A phenylalanine on a loop of the damage-inducible protein DinB marks one side of this binding site, near a cluster of histidines carried on helices. DinB is the target, and the binder is a helical miniprotein of 65 residues. All structures and binding effects here are computed, not measured.

Target sequence: MYRKVEDFLQDWNHEMEGTLRVLKAMTDEKLNQSIVDGHNTLGWLGWHLATAPAFFCGEVGLTVTPAGGPKDVPNNAEEIVQAYKKISEDVIQEVRTFTDGQLEETVQSFGGQIQRGTLLRKMIDHQTHHRGQMTVLLRQAGLKVPGVMGPTREEQM

Starting binder: QEDEERIEALVEELMELLEYAEEEGFGDEADLMMIIWFFFDAKGVDEEERDEIIEMIEERWERRR

The predicted pose of the binder on its target:
Amino acid sequence: MYRKVEDFLQDWNHEMEGTLRVLKAMTDEKLNQSIVDGHNTLGWLGWHLATAPAFFCGEVGLTVTPAGGPKDVPNNAEEIVQAYKKISEDVIQEVRTFTDGQLEETVQSFGGQIQRGTLLRKMIDHQTHHRGQMTVLLRQAGLKVPGVMGPTREEQM
Amino acid sequence: QEDEERIEALVEELMELLEYAEEEGFGDEADLMMIIWFFFDAKGVDEEERDEIIEMIEERWERRR
């Protein structure tokens, strides 16, 4: 739960950098990598992270515009990277319009009254979860797995 | 009986939430489970009721697809 806007912005900036590193490791030819056929692909997960902030921002009463519909996955890795960069920067701009007091206020979300600061925490948690899924798929695809929570074995030695 | 009606009302509300979330691109199993757990926390659903509701949701979700 975030009680201070600046604490969220610091975490979001840090998480955004990590997510960008993961997204930039994708290549066009590997976007269809999945754990098994019929499961979410690397491209789908990347696009989901590039569009999901619109959903979470909507829940807290903010508006950020994704580059396309949540189900319209591009066949181009660079498009996904740029879409995420744009929307993640827009999150910063929109969240800056809140006061710290507004983060403690509740909104109707997920069937109940939930503080804005709790929803903002969940947006980061959601991104971290799917980003973790992507690192597994990057390794399966034979792509370099960047460090997110710390250096990878490849990055150290 | 009252518990049955309350649980049924929770299941129906949760089904509506999950359908909305799926339309917004949150139809992946992990996202649906995240939303279910968030709903349970927001409603204060106890652990025993959570398992029962999940079984009801899984059955209904499969039939709707």

Each variant is made from, and compared with, the best design so far, called the template. Mutations are always in the binder.

How does Ile35Ala look for binding?

Result: Very poor; predicted binding deteriorates sharply. Ile35, in helix 2, packs against the target's Phe110. Alanine still reaches that ring, but its lone methyl group probably buries too little of it. The template keeps isoleucine.

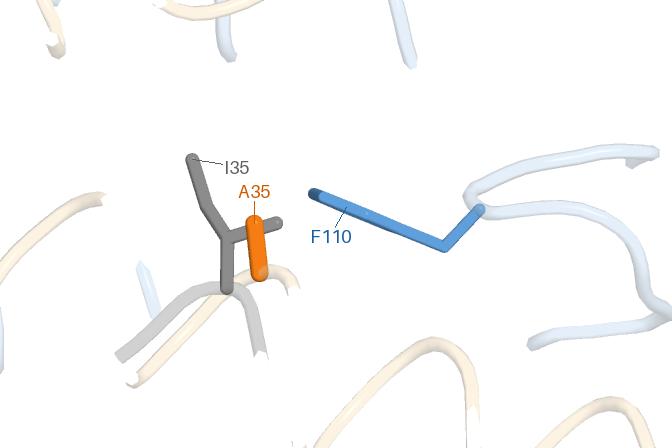
Ile35Ala beside target Phe110, with the old side chain in gray, the new one in orange and target residues in blue. Only one of the repeated predictions is pictured each time, with dashes for its possible hydrogen bonds; the text follows the consensus of the predictions, so the two can differ.

Does Phe39His with Lys43Glu weaken or strengthen the binder's grip?

Result: It weakens the modelled grip, and the pair is dropped. In helix 2, histidine keeps Phe39's contact with target Gly111 and adds a hydrogen bond to the backbone of target Phe110. Glutamate, however, loses Lys43's hydrogen bond to the Gly111 backbone, a bond its carboxylate cannot donate. Either mutation could be responsible.

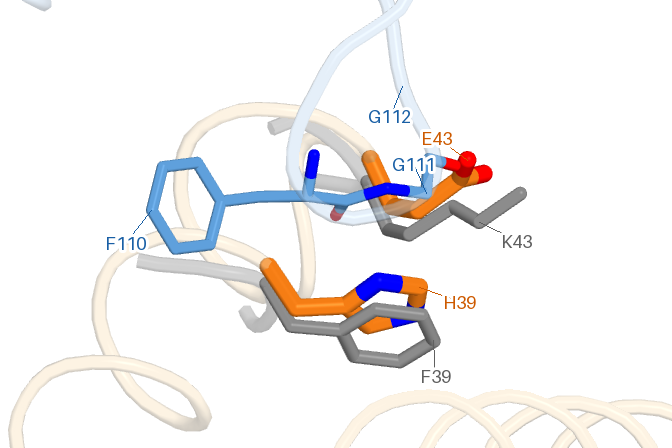
Phe39His and Lys43Glu near target Phe110, Gly111 and Gly112.

Does the binder bind better with Phe38Met?

Result: Yes, it is predicted to bind better, and this variant becomes the template. Phe38, in helix 2, lies against target Phe110, Ile114, Thr118, Leu119 and Lys122. Methionine keeps only Phe110 and Lys122. Lost contacts do not explain a gain, but a flexible chain may fit here more comfortably than a rigid ring.

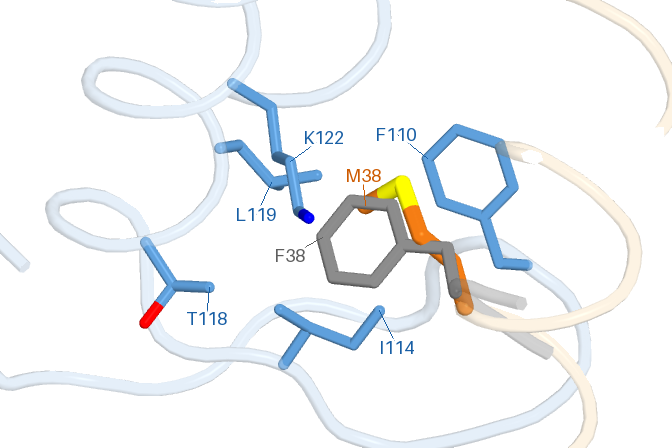
Phe38Met with target Phe110, Ile114, Thr118, Leu119 and Lys122.

Would you keep the variant with Met56Leu and Arg63Lys, or drop it?

Result: Either way; computed binding hardly shifts, so the template stands. Both are conservative swaps in helix 3, with no lasting target contact before or after.

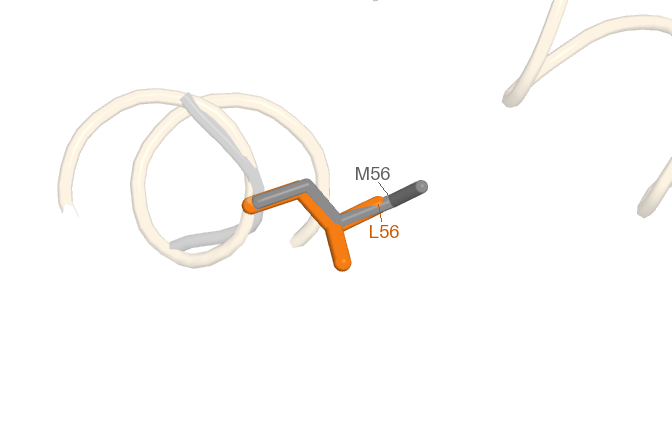
Met56Leu, with no target residue close enough to draw.

Does Tyr20Ile with Gly25Ser reduce affinity?

Result: Yes, predicted affinity decreases, and neither is kept. In helix 1, isoleucine gives up Tyr20's packing against target Phe55. In the following loop, serine preserves Gly25's backbone hydrogen bond to target His48 and adds one to the backbone of target Pro70. Losing the aromatic contact or glycine's flexibility may outweigh that addition.

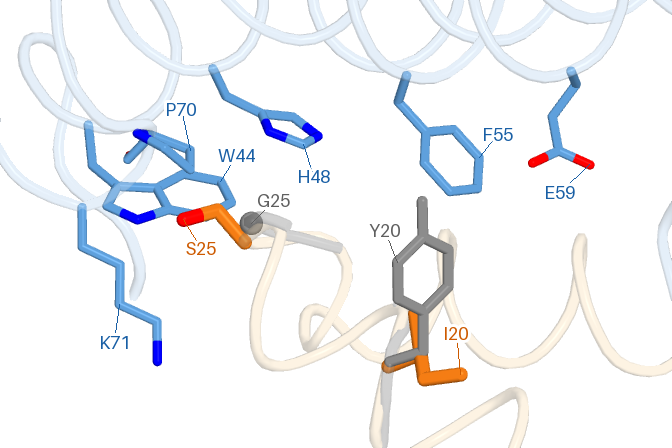
Gly25Ser and Tyr20Ile near target His48, Phe55 and Pro70.

How does Ala21Met look for binding?

Result: Unremarkable, with predicted binding about the same and the template unchanged. Methionine reaches from helix 1 to target Phe55 and Phe110, where alanine makes no stable contact. Meanwhile the binder's Tyr20 and Glu24 come away from Phe55, so the mutation may simply trade one contact for another.

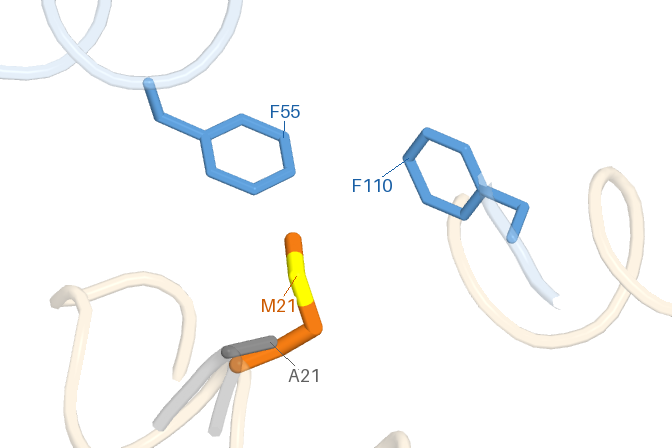
Ala21Met with target Phe55 and Phe110.

Does Ala30Ser with Trp37Glu weaken or strengthen the grip?

Result: It strengthens the predicted grip, and both mutations enter the template. Ala30, in helix 2, only grazes target His129, whereas serine packs against it and forms a hydrogen bond through its hydroxyl. Position 37, in the same helix, has no persistent target contact with either side chain. The new bond is a plausible cause, but neither mutation is tested alone.

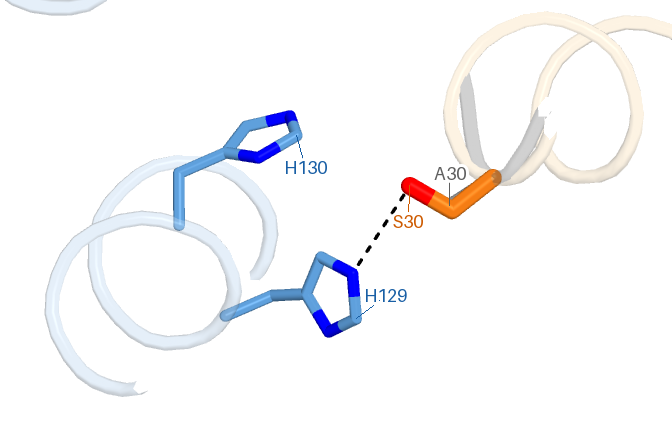
Ala30Ser beside target His129 and His130.

Does the binder bind better with Glu16Ala and Leu32His?

Result: No, worse in the model, so the template stays. Neither position, in helices 1 and 2 respectively, holds a target contact before or after, although the binder's Tyr20 slips off target Phe55. Any effect is probably indirect, perhaps through packing within the binder.

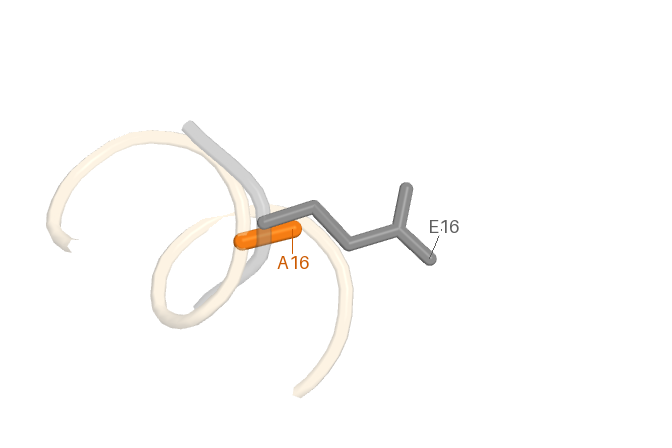
Glu16Ala, with no target residue near enough to show.

Would you keep the Asp31Ser variant or drop it?

Result: Drop it; predicted binding suffers. From helix 2, Asp31 hydrogen bonds to target His48, His126 and His130. Serine retains only His130, and the binder's Asp28 also loses its bond to target Asn40. A forked, charged carboxylate seems able to span this histidine cluster as a short hydroxyl cannot.

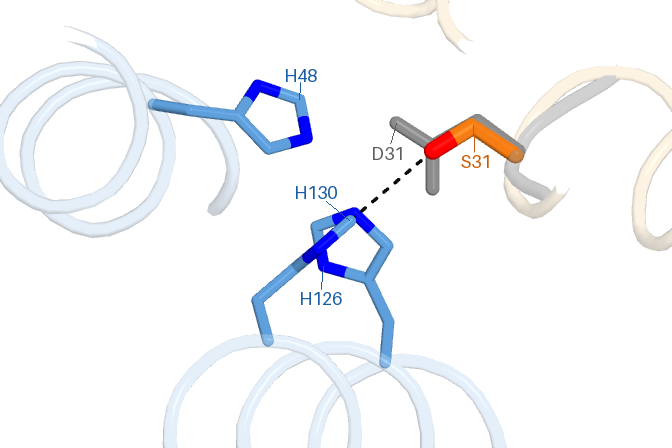
Asp31Ser facing target His48, His126 and His130.

Does Glu13Gln reduce affinity?

Result: No, computed affinity seems steady, and the template is retained. Glu13, in helix 1, merely brushes target Gly111, and glutamine makes no lasting contact, so the charge appears to matter little.

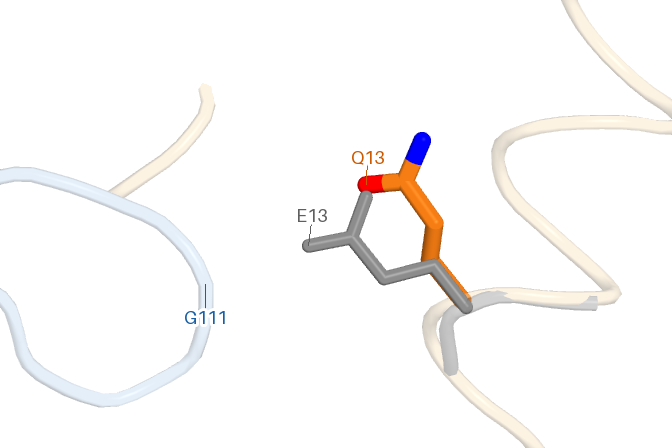
Glu13Gln near target Gly111.

How does Asp28Ser with Glu55Ala look for binding?

Result: Predicted binding is essentially unchanged, and neither is adopted. Loop residue 28 exchanges a hydrogen bond to target Asn40 for packing against target Trp44, which suggests that the bond is replaceable. The binder's position 55, in helix 3, stays clear of the interface.

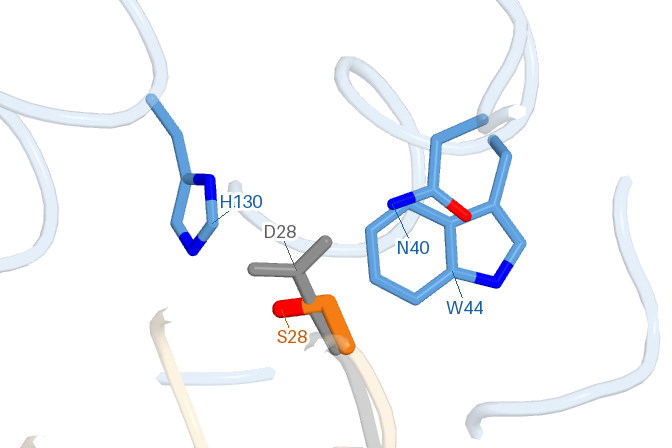
Asp28Ser with target Asn40, Trp44 and His130.

Does Glu22Trp weaken or strengthen the grip?

Result: Neither; the modelled grip is much the same, as is the template. Glutamate in helix 1 skims target Lys71, while tryptophan packs against it. Covering a flexible lysine at the rim probably earns little.

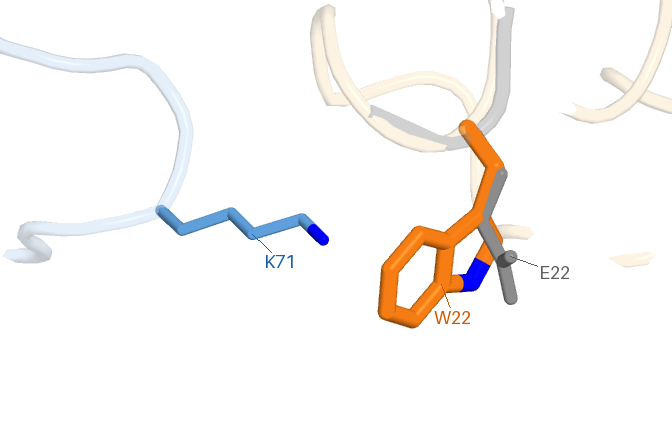
Glu22Trp beside target Lys71.

Does the binder bind better with Ile35Val?

Result: No, about the same by prediction, so isoleucine stays. Valine still packs against target Phe110, and the binder's Met34 gains contact with target Lys122. Taken with the alanine variant, this suggests that position 35 needs some branched, nonpolar bulk but can spare one carbon.

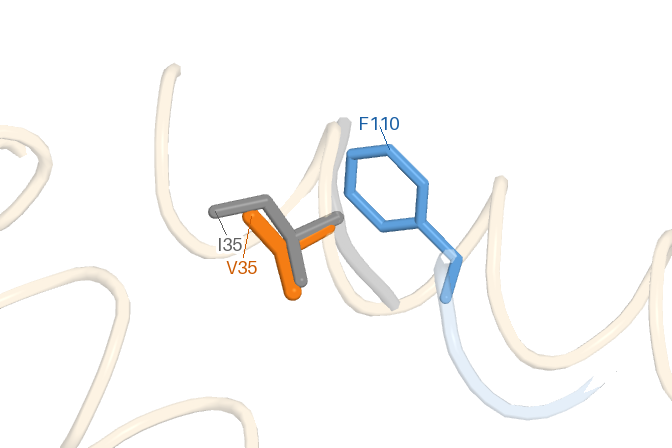
Ile35Val against target Phe110.

Would you keep the Glu23Met variant or drop it?

Result: Either way; expected binding holds level, and the template keeps glutamate. Glu23, in helix 1, forms a salt bridge with target Lys71, while methionine only lightly touches that lysine and target Pro70. The bridge seems dispensable, perhaps because water competes for both charges.

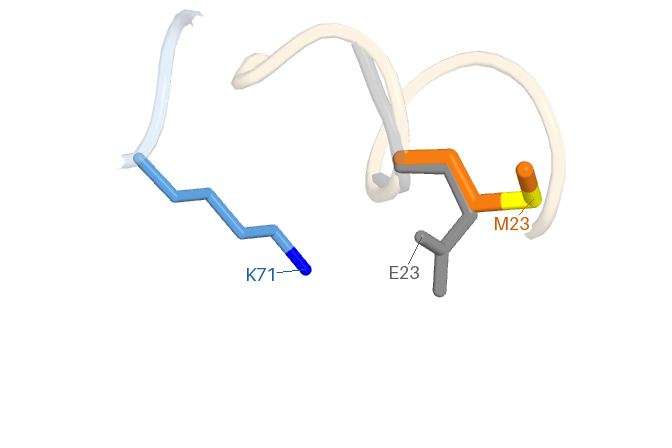
Glu23Met near target Lys71.

Does Glu19Lys with Glu24Leu reduce affinity?

Result: Yes, affinity is predicted to fall, and the pair is discarded. Both sit in helix 1. Position 19 has no stable target contact either way, and leucine packs against target Phe55 as Glu24 does. The binder's Tyr20 loses that ring, though it also does so with Ala21Met at no apparent cost, so the cause is uncertain.

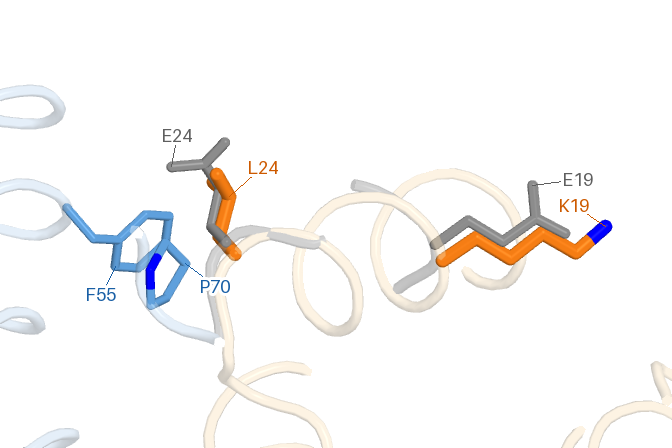
Glu24Leu and Glu19Lys near target Phe55 and Pro70.

How does Tyr20Lys with Glu23Gly look for binding?

Result: Poor; modelled binding deteriorates, and neither is kept. Lysine loses Tyr20's contact with target Phe55, and glycine loses the salt bridge to target Lys71. Since Glu23Met sheds that bridge harmlessly, the likelier causes are the missing aromatic ring or glycine loosening helix 1.

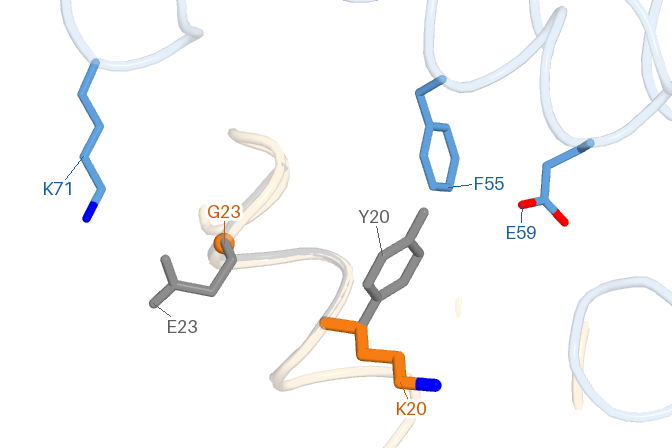
Glu23Gly and Tyr20Lys near target Phe55, Glu59 and Lys71.

The best design overall carries Ala30Ser, Trp37Glu and Phe38Met. It is predicted to bind far better than the starting binder, with a confidently modelled interface.

Final binder: QEDEERIEALVEELMELLEYAEEEGFGDESDLMMIIEMFFDAKGVDEEERDEIIEMIEERWERRR

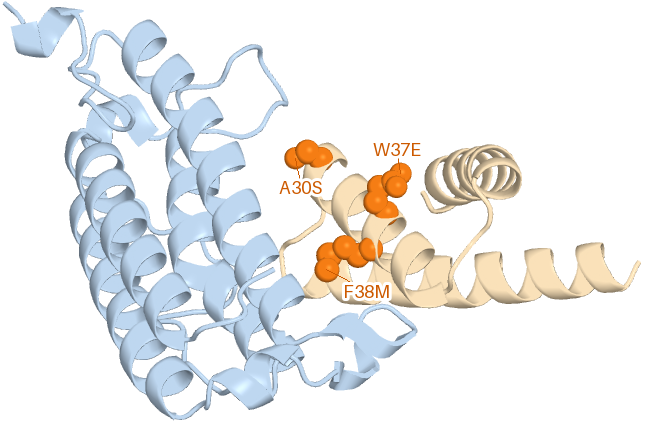
The final complex, with the target in pale blue, the binder in pale orange and side chains that differ from the start as orange spheres.

What does this target want from a binder?

The predictions favor nonpolar cover for the target's Phe110, with isoleucine or valine at binder position 35 and methionine rather than phenylalanine at 38. At the target's histidines they favor aspartate at 31 and probably serine at 30, tested only alongside Glu37. The binder's Leu17, Phe26 and Met34 also pack against the target's aromatic residues, but are never varied.

Paired mutations suggest, less firmly, keeping the binder's Tyr20 against target Phe55, Gly25 in the loop, and Phe39 and Lys43 beside target Gly111. The computed results argue against shrinking position 35 to alanine or 31 to serine, and offer no reward for extra bulk at 21 or 22.